Biochemist: The target is a bacterial DUF721 domain-containing protein: MKAIGKFLKSKQIERRRDIDSESAFYVFKNIIRVKYGEMGVLNIKPSYYKDGTIFLKINNSNWANEIWLNKQMLIDEINKKIGENEVKEIKLQ

The starting nanobody, numbered sequentially along its chain, is: EVQLVESGGRLVRTGGSLRLSCAASGFTSSIKSTGWFRQAPGKEREVVAAIFIASGSTWHADSVKGRFTISRDNAKNTVYLQMNSLKPEDTAVYYCAALVYDEGRGMYKTYWGQGTQVTVSS

In silico complex, binder last:
Amino acid sequence: MKAIGKFLKSKQIERRRDIDSESAFYVFKNIIRVKYGEMGVLNIKPSYYKDGTIFLKINNSNWANEIWLNKQMLIDEINKKIGENEVKEIKLQ
Amino acid sequence: EVQLVESGGRLVRTGGSLRLSCAASGFTSSIKSTGWFRQAPGKEREVVAAIFIASGSTWHADSVKGRFTISRDNAKNTVYLQMNSLKPEDTAVYYCAALVYDEGRGMYKTYWGQGTQVTVSS
């Protein structure tokens, strides 16, 4: 009686599959930091990850141009680091 | 909204020269950058050179530095790739691409031309 009610009250943490998004963002930020430094990290912000697409918010057109030139290389590096071919596209906002 | 047409690809000998043209039409005032990409058989498409419209700055891949030069004729909305000292490894379909900011959607878009074949014989 009281054991089952106590068990139900003590449990509350359910995790959704948001961990894959956090992992993708973490890997992406590290790649940007290696390639462009902290200025890259400040100006190239991953905003969300959906259906194999990383969406980036970018502060100015110079950084947008830089990412545009390197899209495929960045996708390849991300997938290599995570060990899966999950990321298929990068979109710029 | 933006159309890109490449021209100038042909067969040339090793050591030869060739100039590619990319004519832009449509809503060209929204173009932020124009670049040249290439794809050799069995390989992924790679960036060769780009010109940033606002600053006029240019960028060239290391594999073509000193041999290829991107330039722009503002009056004609045309971007060129001058290719000198051509090598067999430069053989590829060359694509013009433009980076456009779509203010209505708050997103950048890439527009591609149809491609022009460059073949460098030994």

Structural biologist: All the structures and binding outcomes here are predicted from models of the complex, not measured.

Biochemist: How would S33V+G35I+Y108D change the interaction with the target?

Structural biologist: It is predicted to weaken it greatly. In the starting binder, Ser33 hydrogen-bonds to target Asn65 and rests against target Trp68, which Gly35 grazes. Binder Tyr108 lies against target Ala64, Leu92 and Gln93, with a backbone hydrogen bond to Leu92. The mutant has no reliable pose. Losing the serine hydroxyl, crowding Trp68 or removing the aromatic ring could each contribute.

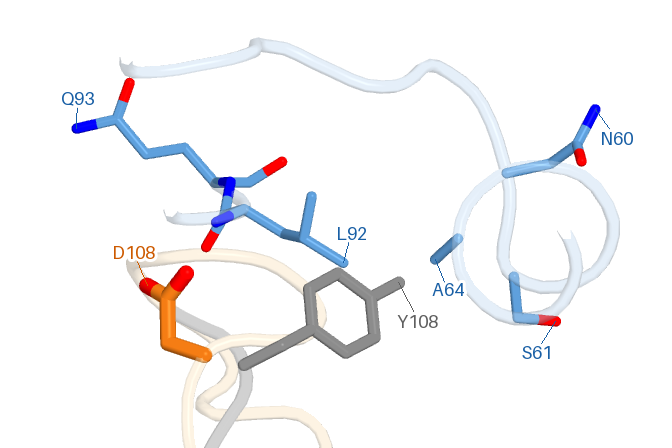
Y108D is overlaid on the earlier pose near target Ala64, Leu92 and Gln93, with the old side chain gray, the new one orange and target residues blue. The close-ups each come from a single predicted structure, whose polar contacts are dashed; the text goes by what most predictions agree on, which may be fewer bonds.

Biochemist: Does T34I improve binding?

Structural biologist: No, predicted binding is neither better nor worse. Threonine and isoleucine at this CDR1 position both just brush target Trp68. The starting sequence remains the best design so far.

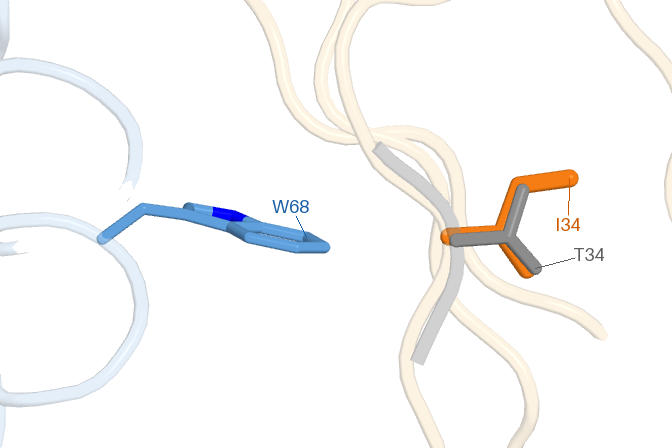
T34I is shown beside target Trp68.

Biochemist: Gain, loss or no change from T34V+A97V+Y108E?

Structural biologist: A large predicted loss, with no dependable pose. Binder Thr34 hardly meets the target, but Ala97 in CDR3 sits against target Trp68, where valine may be too bulky. Glutamate also puts a charge where binder Tyr108 covers partly nonpolar surface. The three effects cannot be separated.

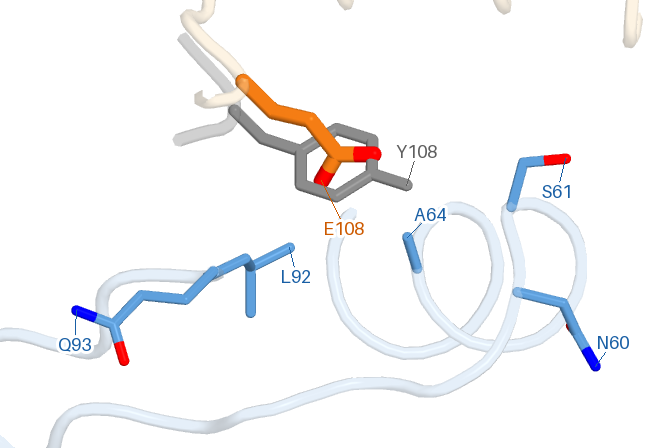
Y108E is overlaid on the earlier pose near target Ala64, Leu92 and Gln93.

Biochemist: What would F52M+M107E+K109E do to the interaction?

Structural biologist: It would strengthen it, according to the models, making this the best design so far. In CDR2, Phe52 contacts target Asn65 and Leu69, whereas the flexible Met52 lies along target Ser61, Asn62 and Asn65. Binder Glu107 gives up methionine's packing against target Phe55, Lys91 and Gln93, and binder position 109 has no lasting contact either way. The net gain could therefore conceal a cost.

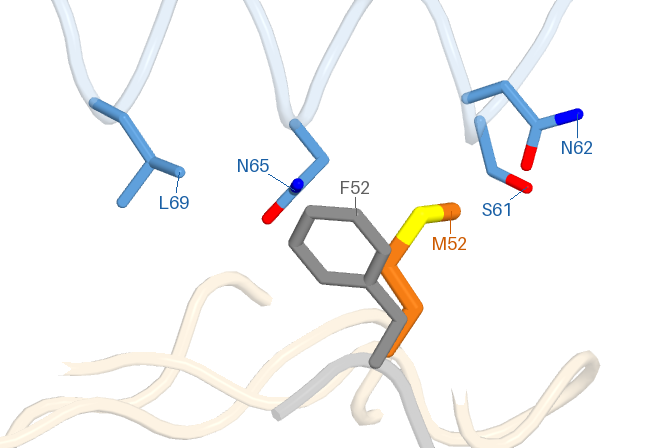
F52M is shown with target Ser61, Asn62, Asn65 and Leu69.

Biochemist: Is L99W+Y101R+E107D an improvement on that?

Structural biologist: No, a large predicted regression. Beforehand, binder Leu99 nestles against target Ala64 and Trp68, while Tyr101 and Glu107 only skim the target strand around Gln93. The mutant cannot be placed with confidence. Tryptophan may overfill the leucine's space, although the other two CDR3 mutations could also matter.

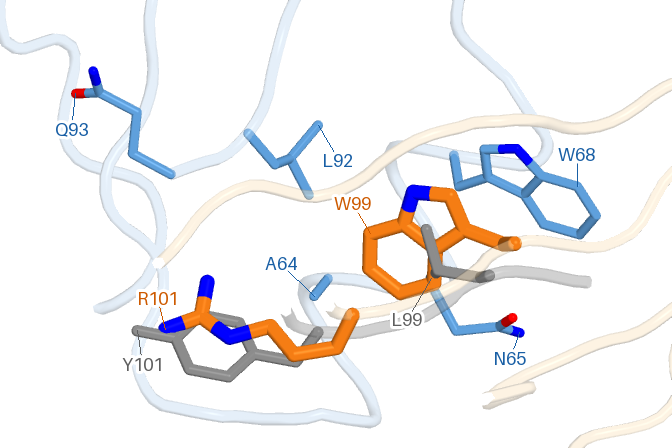
L99W+Y101R is shown with target Ala64, Asn65, Trp68, Leu92 and Gln93.

Biochemist: Is T34I+W59M a gain, a loss or no change?

Structural biologist: A predicted gain, and both mutations carry forward. Binder Ile34 still grazes target Trp68, and Met59 in CDR2 takes over tryptophan's contact with target Leu69. Elsewhere, the binder's framework Glu44 now packs against target Gln72 and hydrogen-bonds to it. That suggests a small adjustment in how the binder sits, which I cannot assign to either mutation.

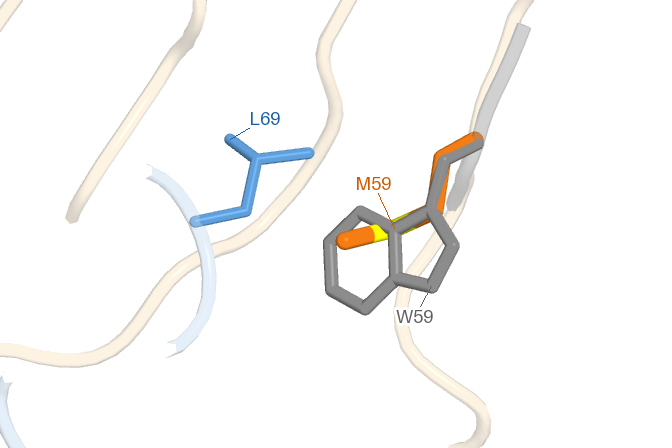
W59M is shown beside target Leu69.

Biochemist: How would G35M affect the interaction?

Structural biologist: It is expected to weaken it greatly. Binder Gly35 lies just within reach of target Trp68, and with methionine there no convincing pose emerges. Since glycine has no side chain, the likely explanation is that it leaves room for the target's indole ring.

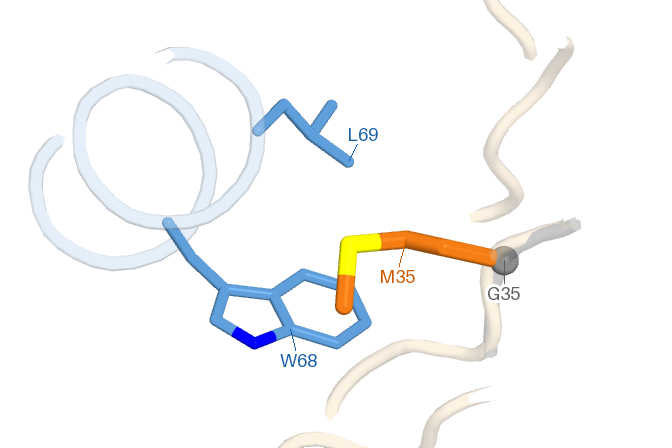
G35M is overlaid on the earlier pose near target Trp68 and Leu69.

Biochemist: Does A50D+A97F represent an improvement?

Structural biologist: No, the prediction is a severe regression, without a reliable pose. Binder Ala50 sits against target Leu69, and binder Ala97 against target Trp68. Aspartate would bring a charge to a hydrophobic contact, and phenylalanine would need far more room than a methyl group. Either might be enough.

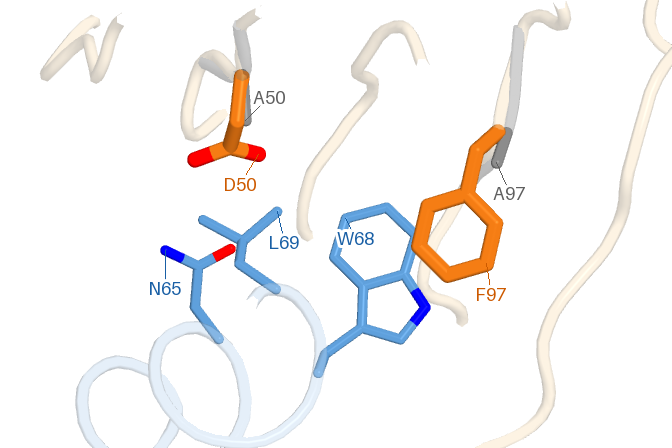
A50D+A97F is overlaid on the earlier pose near target Asn65, Trp68 and Leu69.

Biochemist: Gain, loss or no change from T28I?

Structural biologist: Essentially no change in predicted binding. Neither residue at this CDR1 position keeps in contact with the target. Binder Met59 loses its packing against target Leu69, apparently at little cost. The mutation is not kept.

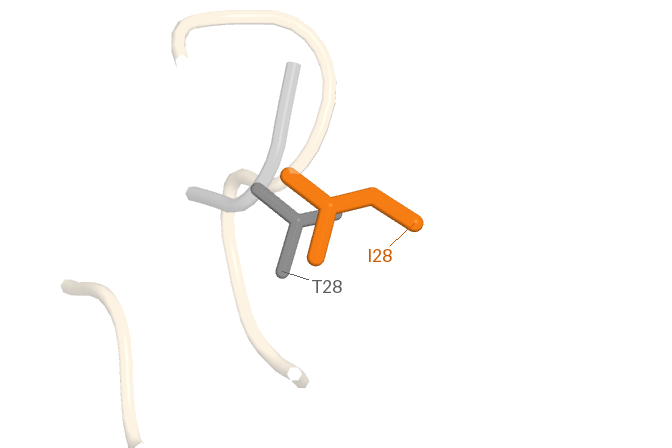
T28I is shown with no target residue near enough to draw.

Biochemist: How would I34L+R105S+E107I alter the interaction?

Structural biologist: The models say it would weaken it. Binder position 34 still brushes target Trp68, 105 still has no stable contact, and 107 still skims target Leu92 and Gln93, so the local contacts explain little. Farther away, binder Glu44 loses its hydrogen bond to target Gln72, which may matter, though it also escapes the like charge of target Asp76.

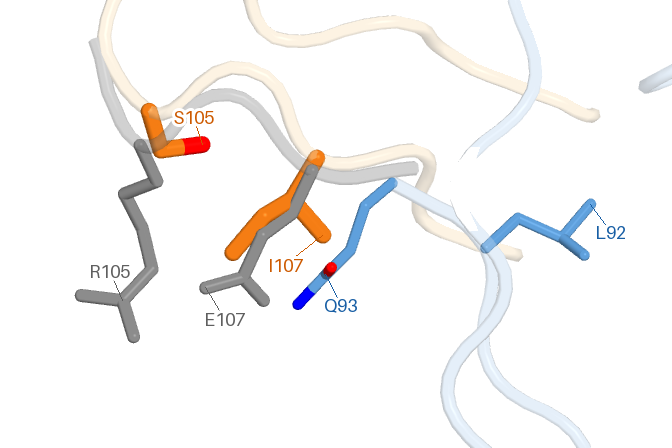
R105S+E107I is shown with target Leu92 and Gln93.

Biochemist: Does I34V+L99V+G106R bind any better?

Structural biologist: No, it is a predicted regression, and the pose changes. Binder Leu99 contacts target Ala64 and Trp68, but Val99 meets target Leu69 instead, and the light touch from binder position 34 also moves to Leu69. Where binder Gly106 grazes target Gln93, Arg106 makes a backbone hydrogen bond to target Lys80. That bond may be poor compensation for the leucine's lost packing.

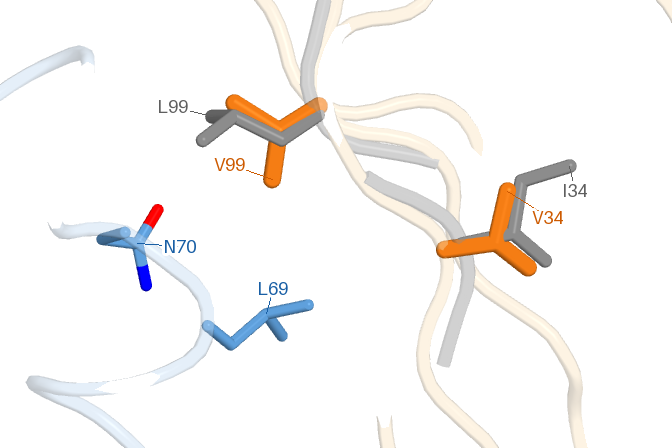
I34V+L99V is shown near target Leu69 and Asn70, with the old binder overlaid on the new pose.

Biochemist: Does E109R bring a gain, a loss or no change?

Structural biologist: A large predicted loss, with no trustworthy pose. Binder Glu109 has no persistent target contact, so contacts do not explain this. Repulsion from target Lys91 is conceivable, but the starting design finds a pose with lysine at 109, so positive charge alone is an incomplete explanation.

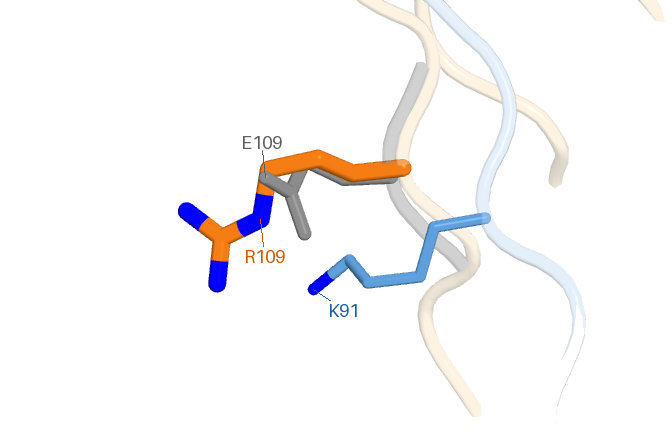
E109R is overlaid on the earlier pose near target Lys91.

Biochemist: How would E107M change the interaction?

Structural biologist: It is predicted to strengthen it, and this becomes the best design so far. Binder Glu107 only skims target Leu92 and Gln93, while the restored methionine lies against target Phe55, Lys91 and Gln93. A long nonpolar chain suits an aromatic ring and the hydrocarbon stretches of lysine and glutamine. Isoleucine does not make these close contacts in its triple mutant, so reach probably matters too.

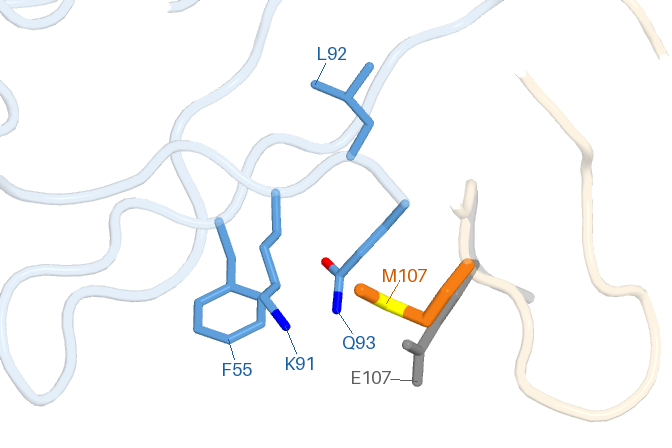
E107M is shown with target Phe55, Lys91, Leu92 and Gln93.

Biochemist: Is M59W an improvement?

Structural biologist: No, computed binding is about the same, so binder Met59 stays. Both side chains offer hydrophobic surface to target Leu69. Since T34I alone is also neutral, the gain from T34I+W59M may depend on the combination or on the surrounding sequence.

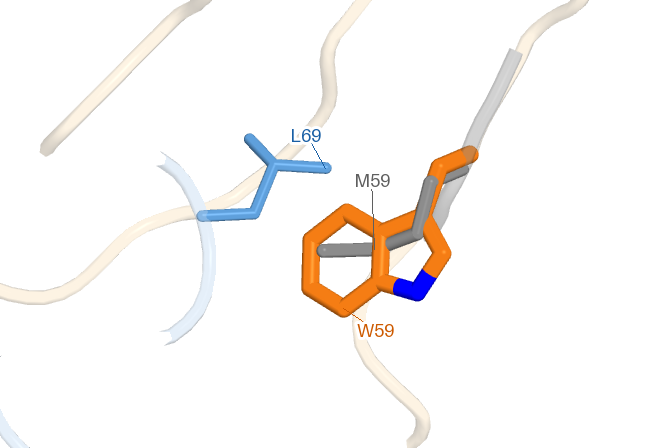
M59W is shown beside target Leu69.

Biochemist: Gain, loss or no change from S33Y+I34L?

Structural biologist: A large loss in the predictions, which give no reliable pose. Binder Ser33 fits against target Trp68 while hydrogen-bonding to target Asn65. Tyrosine retains a hydroxyl but holds it much farther out on a bulky ring. That seems the likelier cause, as binder Ile34 only brushes Trp68, but Leu34 appears in another weaker-scoring mutant and cannot be cleared.

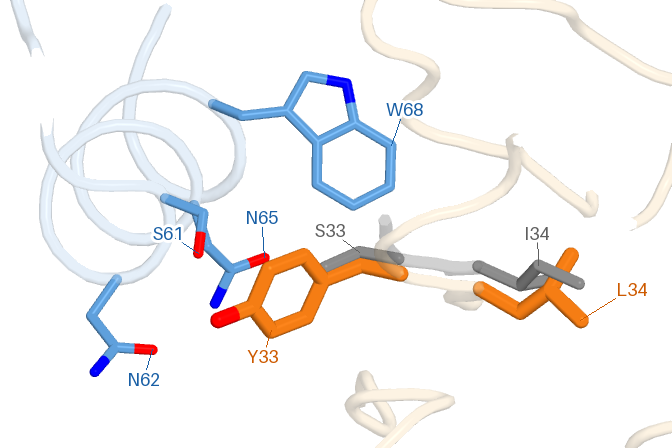
S33Y+I34L is shown with target Ser61, Asn62, Asn65 and Trp68.

Biochemist: What would S33I+Y108F do to the interaction?

Structural biologist: It is expected to weaken it greatly. Binder Ile33 contacts target Trp68 and Leu69 but cannot make serine's hydrogen bond to target Asn65. Binder Phe108 keeps the packing against target Ala64, Leu92 and Gln93, though the backbone bond to Leu92 is gone. Binder Ala50 also loses target Leu69, and Met52 loses target Asn62 and Asn65. The disturbance spreads well beyond the two mutations, and either could be responsible.

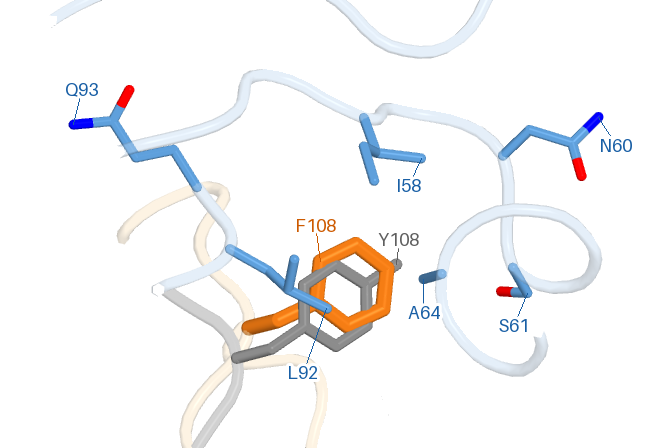
Y108F is shown with target residues including Ala64, Leu92 and Gln93.

Biochemist: Does M52N improve binding?

Structural biologist: No, it is a predicted regression. Binder Met52 lies against target Asn62 and Asn65, whereas the shorter asparagine scarcely reaches Asn62. Although these neighbours are polar, length and packing seem more useful here than a matching amide. Binder Glu44 is no longer close to target Asp76, but any relief from repulsion appears insufficient.

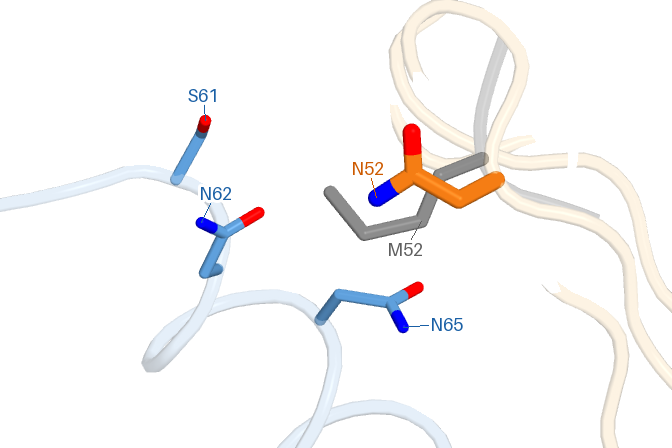
M52N is shown with target Ser61, Asn62 and Asn65.

Biochemist: Which design comes out best overall?

Structural biologist: The one carrying T34I+F52M+W59M+K109E, with position 107 back at methionine. It is predicted to bind far better than the start, with moderate confidence in the modelled interface.

Its sequence is: EVQLVESGGRLVRTGGSLRLSCAASGFTSSIKSIGWFRQAPGKEREVVAAIMIASGSTMHADSVKGRFTISRDNAKNTVYLQMNSLKPEDTAVYYCAALVYDEGRGMYETYWGQGTQVTVSS

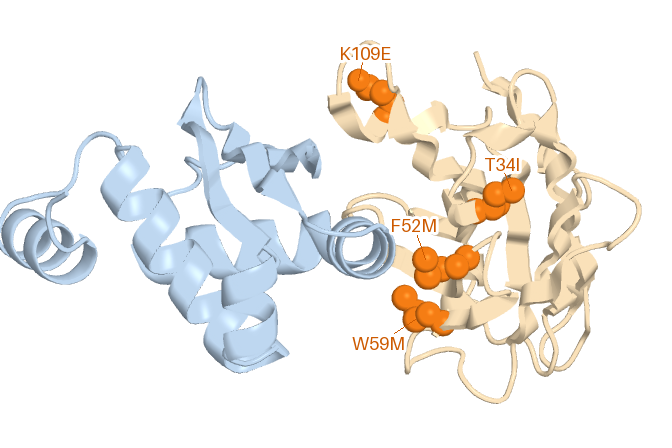
The whole final complex is shown with the target pale blue, the binder pale orange and side chains that differ from the start as orange spheres.

Biochemist: What does this target want from a binder?

Structural biologist: The predictions favor a close fit around the target helix bearing Asn65, Trp68 and Leu69. Binder Ser33, Phe37, Ala97, Leu99 and Thr110 surround Trp68, with small hydroxyl-bearing residues supplying hydrogen bonds, Ser33 to Asn65 and Thr110 to Trp68. Binder Gly35 appears to leave necessary room. Target Leu69 takes nonpolar partners in binder Val47, Ala50 and either methionine or tryptophan at 59, while binder Met52 reaches target Asn62 and Asn65.

On the target's strands, the models favor a long nonpolar methionine at binder 107 and tyrosine at 108, with its backbone bonded to target Leu92. They also favor keeping binder Glu109, for unclear reasons, and possibly the hydrogen bond from binder Glu44 to target Gln72.

The clearest things to avoid in the binder are bulk at 35, a short polar asparagine at 52 and arginine at 109. With less certainty, because the mutations come in groups, the predictions also disfavor larger residues at 33 and 97, replacing Leu99, and acidic residues at 50 or 108.